An exposed tryptophan, set in a β-strand beside small and polar neighbours, is the most distinctive residue of the site examined here on a C1q domain-containing protein from Potamilus streckersoni. The binder is a 117-residue nanobody (VHH). All structures and binding outcomes are computed predictions, not measurements.

Target sequence: MCGANPVSFSVYLAHYTTHLGDHQVIKYDGVLTNEGNGYNPITGIFTCPEEGLYLFSFFTATLNEHKTWVELVVDGAGVSHAVSEGVRGGHDDQGGNVAILRIRAGQSVWIAIHGGADAELDSLDGYRHVTFSGVRLSG

Starting nanobody: EVQLVESGGGLVQTGGSLRLSCTASGSTGKLGFMGWYRQVPGTQYELVAGITLSGGTVYEDSVKGRFTISRDNAKNTLYLQMNSLKPEDTGMYYCAGDVPGTSGVSWGQGTQVTVSS

Here is the predicted structure of the unmutated complex.
């Protein structure tokens, strides 16, 4: 339907973040796209405004010997994971994953820390390594 | 515009229980994700417990197993059952909900929870 409301977002973490706890929701505060206003940068929560088939992608990044696991969560249920582990010598690592999921209107989707109690995310406004994106593919 | 009003806070001894309530009024639409947030001095609001419109939940690790979030969509009311309270749970608790079709969040005025030794 050509008149359907577009739903998409592309967001990134604009600052280096440390000491994240397990299950903590990642608040991506840099917004490139937020069509349909489903993503809320204050909470880090995407709330599905229109039922459909969605593609989500998410990336994590770490510096030095830090390891961070993240999880794509739909309505409290973890569905996909990504990991990054930096190495000694100042090397960065970036990992990511993609999921295509049917989402009902009113369901929420977010990225959370998955395991560990002192996670790190290596991202800056000029170096946008930690990202979260979603797009509605069809009804 | 949606308005949120919290109640149920108070002074309680360690090991006690409280039940927080938050009722939404004004706008006719259901809020999306709703949550209870706690403000720690000098920091941003931290999510204590959240619930989606479909009933999915998330809890901060420190409250998991002790706190239970629920919502009654017919009454536009959010609840937080707080059991086995500890002094560390002391703080101002805010109800908040995503406003559908916007990037906005509606916040309540807050209710104080104080847990004494």
């Amino acid at each position: 339907m050509c008149g359907a409301n577009p739903v998409s977002f592309s967001v990134y973490l604009a600052h280096y973040t440390t000491h994240l706890g397990d299950h903590q929701v990642i608040k991506y505060d840099g917004v490139l796209t937020n069509e349909g206003n489903g993503y809320n940068p204050i909470t880090g929560i995407f709330t599905c405004p229109e039922e459909g088939l969605y593609l989500f992608s998410f990336f994590t990044a770490t510096l030095n010997e830090h390891k961070t696991w993240v999880e794509l969560v739909v309505d409290g249920a973890g569905v996909s994971h990504a990991v990054s582990e930096g190495v000694r010598g100042g090397h960065d690592d970036q990992g990511g994953n993609v999921a295509i999921l049917r989402i009902r209107a009113g369901q929420s989707v977010w990225i959370a820390i998955h395991g560990g109690a002192d996670a790190e995310l290596d991202s800056l406004d000029g170096y946008r390594h930690v990202t979260f994106s979603g797009v509605r593919l069809s009804g | 515009e949606v308005q949120l009003v919290e109640s149920g806070g108070g002074l309680v001894q360690t090991g006690g229980s409280l039940r927080l309530s938050c009722t939404a009024s004004g706008s006719t639409g259901k809020l999306g994700f709703m949550g209870w947030y706690r403000q720690v001095p000098g920091t941003q609001y931290e999510l204590v417990a959240g619930i989606t419109l479909s009933g999915g939940t998330v809890y901060e690790d420190s409250v998991k197993g002790r706190f239970t979030i629920s919502r009654d969509n017919a009454k536009n009311t959010l609840y937080l059952q707080m059991n086995s309270l500890k002094p560390e749970d002391t703080g101002m608790y805010y109800c908040a909900g995503d406003v559908p079709g916007t990037s906005g969040v509606s916040w309540g005025q807050g209710t104080q929870v104080t847990v004494s030794s």

Numbering runs sequentially along each chain and follows no antibody scheme. In the starting model, the binder's CDR2 lies against the target's tryptophan, Trp110, and against Asp75, Gly106 and Ser108. CDR1 meets target Ile45, CDR3 hydrogen-bonds to target Asn34, Asn37 and Asn40, and the framework reaches target Asp22 and Lys27. Each step changes the parent, meaning the best design up to that point, and is compared with it.

In step 1, the Asp98Phe form is predicted to perform far worse than the parent. Asp98, in CDR3, hydrogen-bonds to target Asn40, and the variant yields no reliable model of the complex. A phenyl ring cannot replace that bond and is probably a poor match for this polar spot.

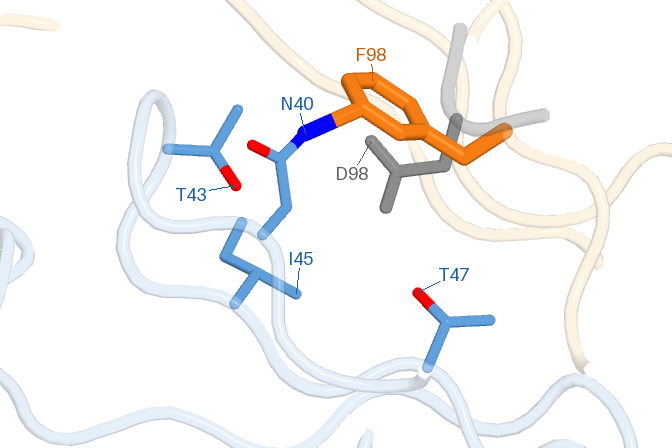
Asp98Phe near target Asn40, Thr43, Ile45 and Thr47, with the old side chain gray, the new one orange and target residues blue. Only one of the repeated predictions is pictured each time, with dashes for its possible hydrogen bonds; only those that persist from model to model count as bonds in the text.

In step 2, the computed verdict on Ser54Gly is sharply reduced binding. Ser54, in CDR2, only grazes target Asp75, Gly106 and Gln107, yet the glycine variant cannot be placed with confidence. Such light contact hardly explains the loss, although glycine may loosen the loop as well as removing a hydroxyl.

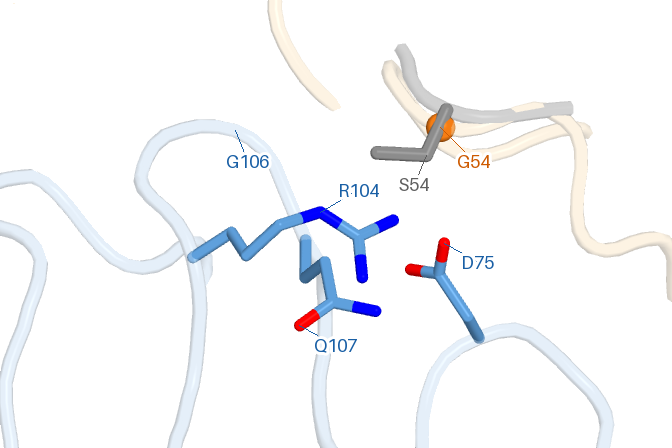
Ser54Gly overlaid on the parent's pose, with target Asp75, Arg104, Gly106 and Gln107.

In step 3, the predicted effect of Phe33Tyr on binding is strongly negative. Phe33, in CDR1, rests on target Ile45, while the tyrosine variant has no dependable binding mode. The added hydroxyl may lack room, or a polar partner, at this hydrophobic contact.

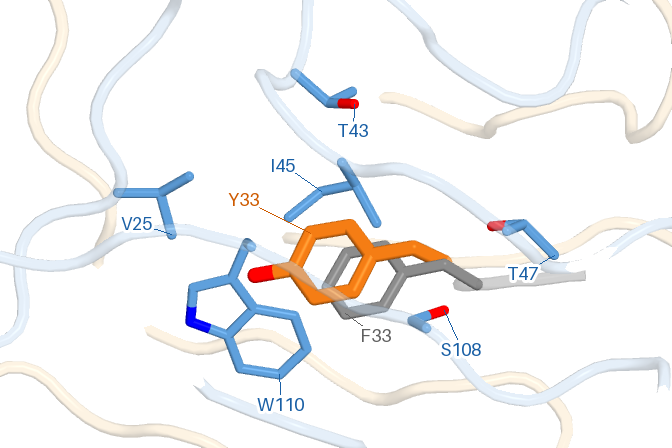
Phe33Tyr with target Val25, Thr43, Ile45, Thr47, Ser108 and Trp110.

In step 4, the Phe33Ala variant's in silico affinity falls far below the parent's. The ring that covers target Ile45 is gone, and the position of the binder becomes uncertain. A methyl group is presumably too short to fill the space.

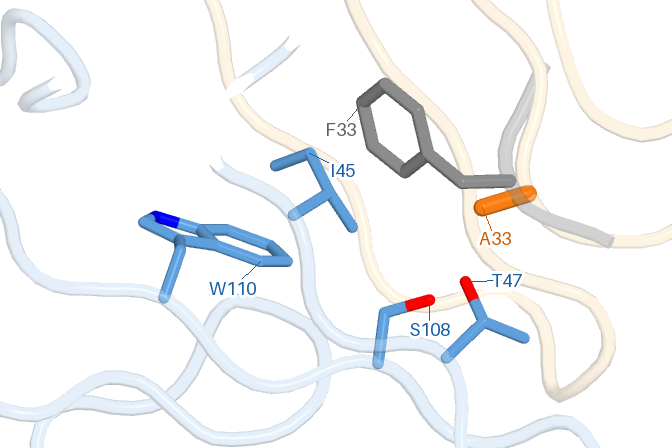
Phe33Ala overlaid on the parent's pose, with target Ile45, Thr47, Ser108 and Trp110.

In step 5, the Thr52Ser variant, set against the parent, is a stronger predicted binder. Thr52, in CDR2, hydrogen-bonds to target Asp75 and lies against Asp75, Ser108 and Trp110. Serine keeps the bond and the packing on Ser108, and binder Leu53 gains a backbone-to-backbone hydrogen bond with target Gly106. Dropping the methyl group may let the loop settle more comfortably while the hydroxyl stays engaged. This variant becomes the parent.

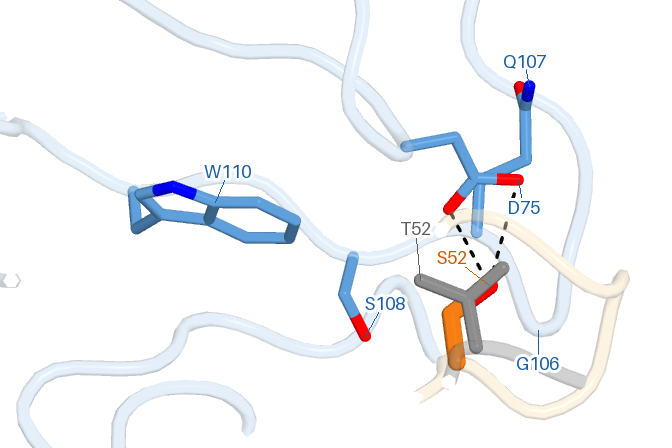
Thr52Ser with target Asp75, Gly106, Gln107, Ser108 and Trp110.

In step 6, what Gly56Arg/Gly101Ala does to modelled binding is reduce it greatly. Gly56 in CDR2 brushes target Asp75, and Gly101 in CDR3 makes a backbone hydrogen bond to target Asn37. The variant gives no trustworthy complex, even though arginine might seem suited to a nearby aspartate. Either loop may depend on the compactness or backbone freedom of glycine, but the two changes cannot be separated.

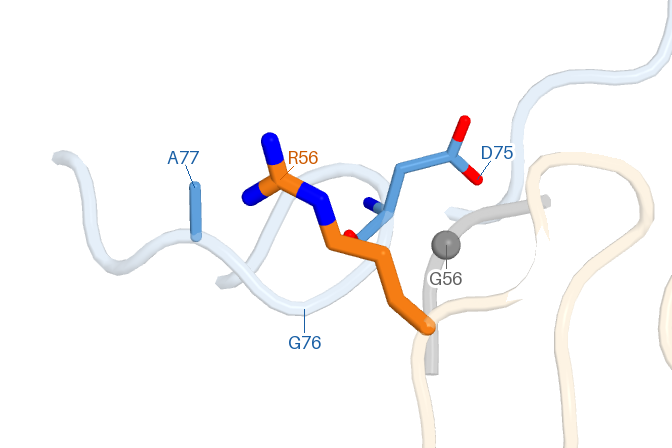
Gly56Arg with target Asp75, Gly76 and Ala77.

In step 7, the Ser52Ala form is expected to perform worse than the parent. Serine's hydrogen bond to target Asp75 and its packing on Ser108 give way to faint contact with Asp75, Gly106 and Ser108. Binder Leu53 also loses its backbone bond to Gly106. Small size alone thus appears insufficient at position 52, where the hydroxyl seems to matter too.

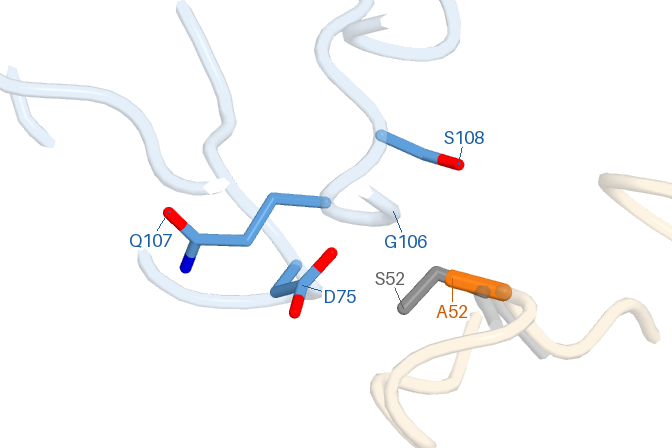
Ser52Ala with target Asp75, Gly106, Gln107 and Ser108.

In step 8, the computed verdict on Asp98Asn is improved binding. Both residues hydrogen-bond to target Asn40 and sit against it, so the contacts do not account for the gain. A neutral amide may be less costly to shield from water than a carboxylate. The backbone bond from binder Leu53 to target Gly106 disappears, which suggests that it is dispensable. Asn98 is carried forward alongside Ser52.

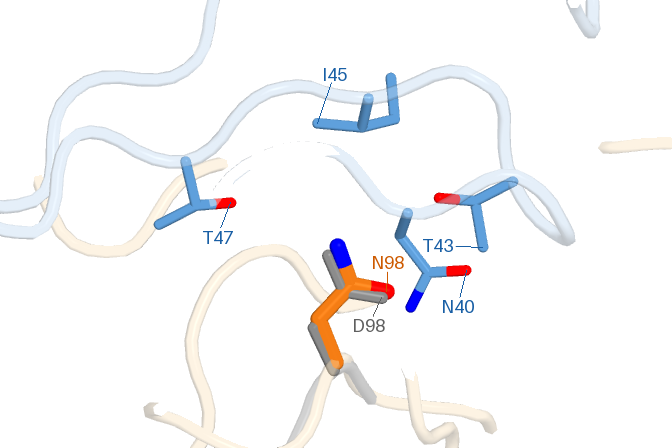
Asp98Asn with target Asn40, Thr43, Ile45 and Thr47.

In step 9, the predicted effect of Asn98Phe/Thr102Ser, both in CDR3, is strongly negative. Phe98 leans on target Asn40 and Thr47 but forfeits the hydrogen bond to Asn40, and binder Pro100 comes to rest on Thr47. Position 102 stays marginal, with threonine skimming target Asn37 and serine skimming Asn37 and Asn40. Step 1 makes phenylalanine the likelier cause, though this pair does not isolate it.

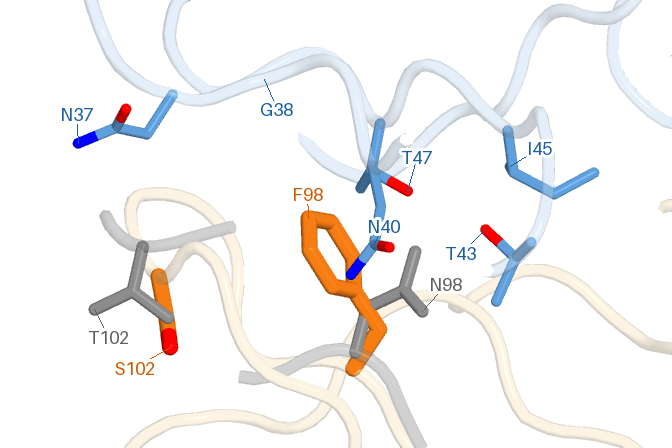
Asn98Phe/Thr102Ser with target Asn37, Gly38, Asn40, Thr43, Ile45 and Thr47.

In step 10, the Val105Phe variant's in silico affinity declines steeply relative to the parent. Val105, in CDR3, sits on target Ile42. Phenylalanine spreads across Asn40, Ile42 and Thr43, and binder Tyr37 also reaches Thr43. However, target Asn40 loses its packing with binder Asn98 and its hydrogen bond to the backbone of binder Gly104. The ring appears to gain its contacts by displacing the loop.

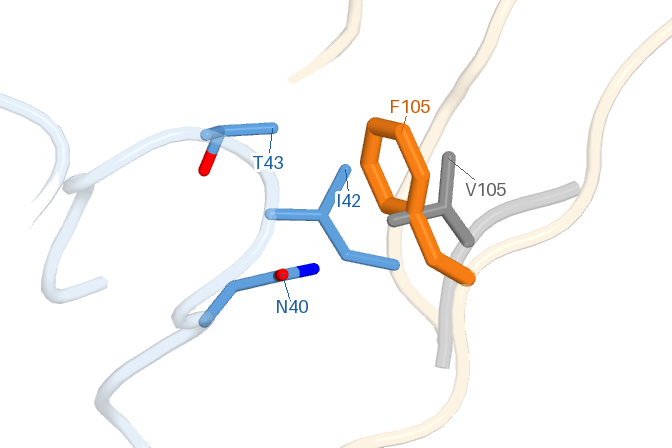
Val105Phe with target Asn40, Ile42 and Thr43.

In step 11, the Phe33Tyr variant, now set against a parent carrying Ser52 and Asn98, is a much weaker predicted binder. Phenylalanine still lies on target Ile45, and tyrosine again leaves the complex without a credible arrangement. The intolerance of the hydroxyl therefore holds in both backgrounds.

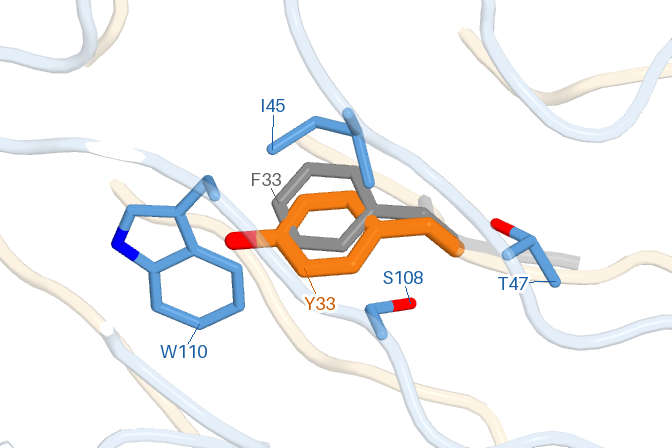
Phe33Tyr overlaid on the parent's pose, with target Ile45, Thr47, Ser108 and Trp110.

In step 12, what Ser54Thr/Val58Ala does to modelled binding is improve it. Ser54 hydrogen-bonds to target Asp75 in this parent, and threonine retains that bond while adding packing against target Gly106 and Gln107. At position 58, also in CDR2, alanine contacts target Trp110 as valine does. Threonine's methyl group is a plausible source of the gain, but neither change is tested alone. Both pass into the parent.

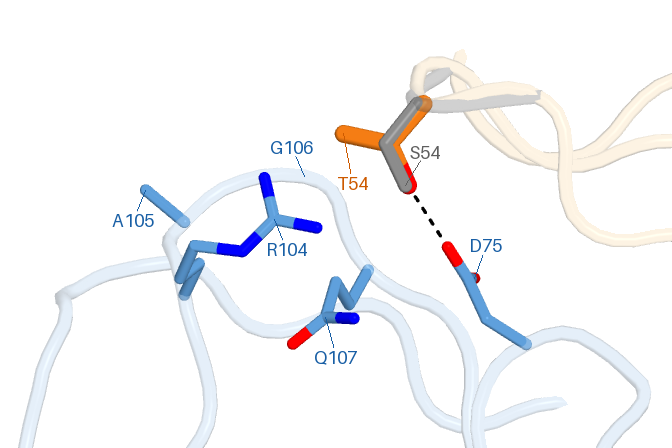
Ser54Thr with target Asp75, Arg104, Ala105, Gly106 and Gln107.

In step 13, the Pro100Ile form is predicted to perform better than the parent. Pro100, in CDR3, has no consistent contact with the target, whereas isoleucine settles on target Thr47 and Pro49. Binder Asn98 loses its packing on target Asn40 and a hydrogen bond to Thr43, and the backbone of binder Ser103 loses its bond to Asn40. The new nonpolar contact, perhaps helped by release of proline's backbone constraint, seems to outweigh these losses. Ile100 is retained.

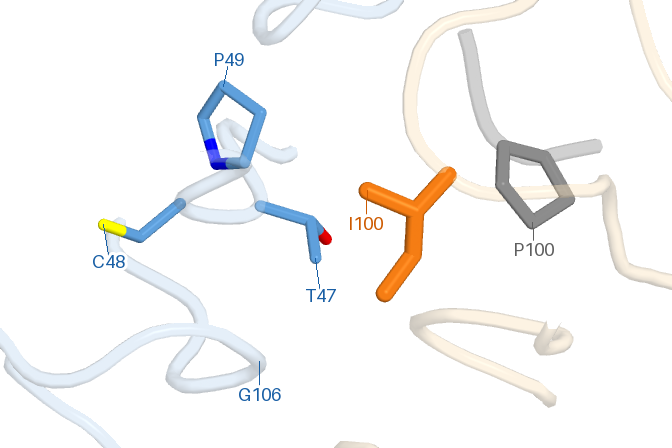
Pro100Ile with target Thr47, Cys48, Pro49 and Gly106.

In step 14, the computed verdict on Asn98Arg is reduced binding. Asn98 now only grazes target Asn40, while arginine packs against it and hydrogen-bonds to the backbone of target Asn37 and Tyr39. The backbone bond from binder Gly104 to Asn40 is lost, as in step 10. A long, charged side chain may unsettle the loop by more than its new bonds repay.

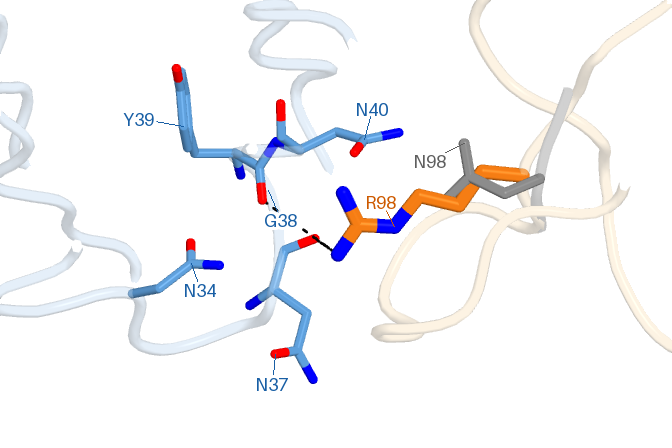
Asn98Arg with target Asn34, Asn37, Gly38, Tyr39 and Asn40.

In step 15, the predicted effect of Phe33Leu on binding is strongly negative. Phe33 contacts both target Ile45 and Trp110 in this parent, and the leucine variant has no well-defined placement. Together with the tyrosine and alanine results, this suggests that the site selects for the size and flat shape of a phenyl ring, beyond hydrophobicity alone.

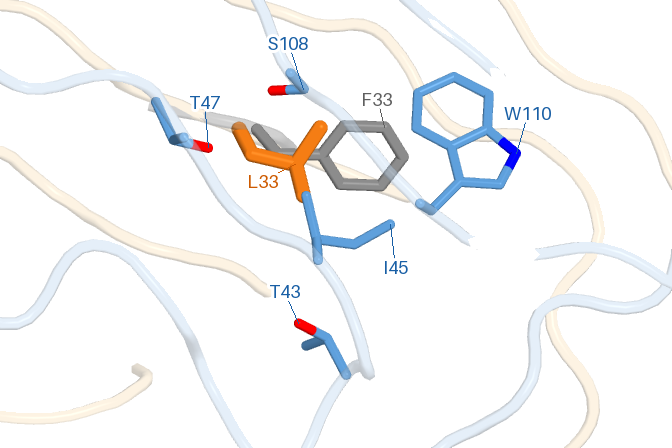
Phe33Leu overlaid on the parent's pose, with target Thr43, Ile45, Thr47, Ser108 and Trp110.

In step 16, the Thr102Arg variant's in silico affinity is about level with the parent's. Both side chains make only glancing contact with target Asn37. The position probably faces mostly solvent, where added length and charge matter little. The parent keeps threonine.

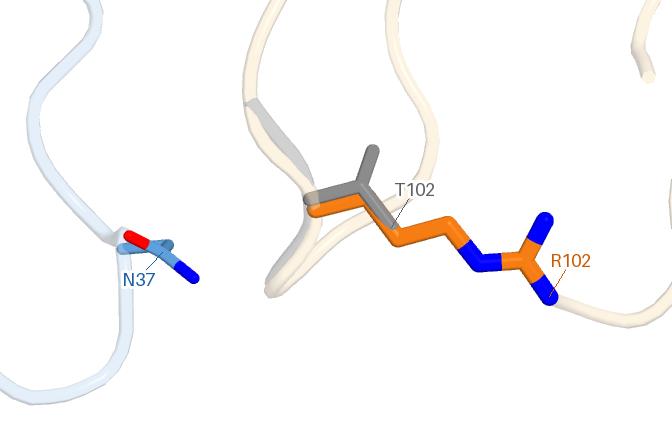
Thr102Arg with target Asn37.

In step 17, the Gly56Asp variant, set against the parent, is a far weaker predicted binder. Gly56 lies just within reach of target Asp75, and the variant produces no convincing complex. Repulsion between the carboxylates is possible. However, the arginine-containing pair of step 6 also fares badly, so limited room or a backbone shape that needs glycine would fit both results better.

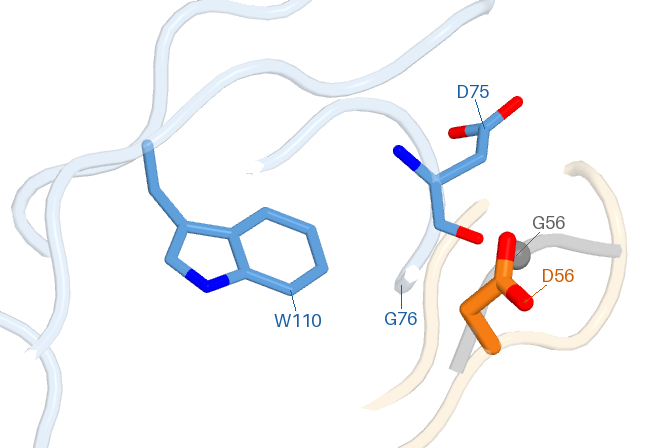
Gly56Asp with target Asp75, Gly76 and Trp110.

In step 18, what Thr54Tyr does to modelled binding is reduce it greatly. Tyrosine keeps threonine's packing on target Gly106 and Gln107, extends to Arg104 and hydrogen-bonds to the backbone of Ala105. It gives up the bond to target Asp75, and binder Asp61 loses a hydrogen bond to target His23. Given the glycine result as well, position 54 appears to need a short side chain that holds a hydroxyl near Asp75.

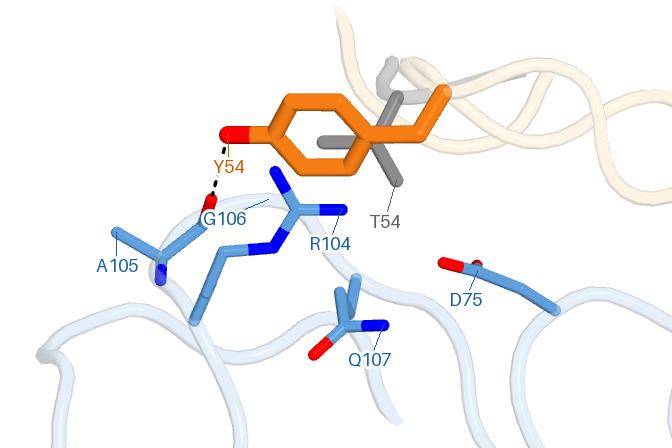
Thr54Tyr with target Asp75, Arg104, Ala105, Gly106 and Gln107.

The best design overall is that of step 13, which carries Thr52Ser/Ser54Thr/Val58Ala/Asp98Asn/Pro100Ile. It is predicted to bind far better than the starting nanobody, and its interface is modelled with confidence.

Final nanobody: EVQLVESGGGLVQTGGSLRLSCTASGSTGKLGFMGWYRQVPGTQYELVAGISLTGGTAYEDSVKGRFTISRDNAKNTLYLQMNSLKPEDTGMYYCAGNVIGTSGVSWGQGTQVTVSS

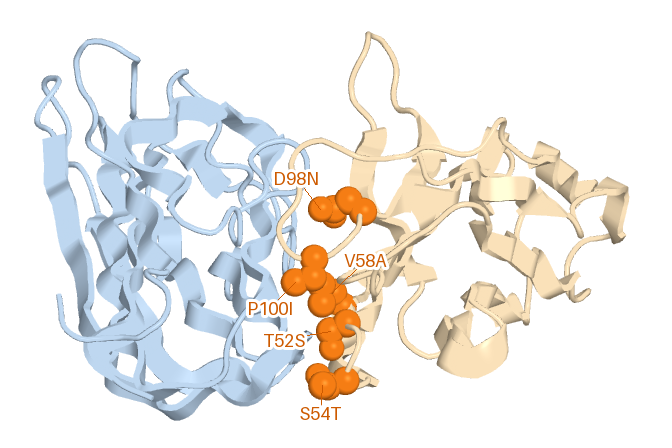
The whole final complex, with the target pale blue, the binder pale orange and the side chains that differ from the start shown as orange spheres.

The predictions favor a binder that places phenylalanine at position 33, against target Ile45 and Trp110, and presents short hydroxyl side chains to target Asp75. Serine is preferred at 52, and threonine at 54 is favored together with alanine at 58, which lies on Trp110. Glycine is best kept at 56. Binder Leu53 rests on target Gly106, and framework residues Tyr45, Glu46 and Asp61 hydrogen-bond to target Lys27, Gln24 and His23, respectively. These four binder positions remain untested, as does relief of the like-charge approach between Asp61 and target Asp22.

In CDR3, the predictions favor aliphatic side chains, with isoleucine at 100 on target Thr47 and Pro49 and valine at 105 on target Ile42. A small, neutral amide at 98 suits a loop whose Gly101 and Gly104 backbones bond to target Asn37 and Asn40, while position 102 tolerates arginine without benefit. The models disfavor tyrosine, leucine or alanine at 33, loss of the hydroxyl at 52 or 54, and bulky residues at 54, 98 or 105, even when these make additional contacts.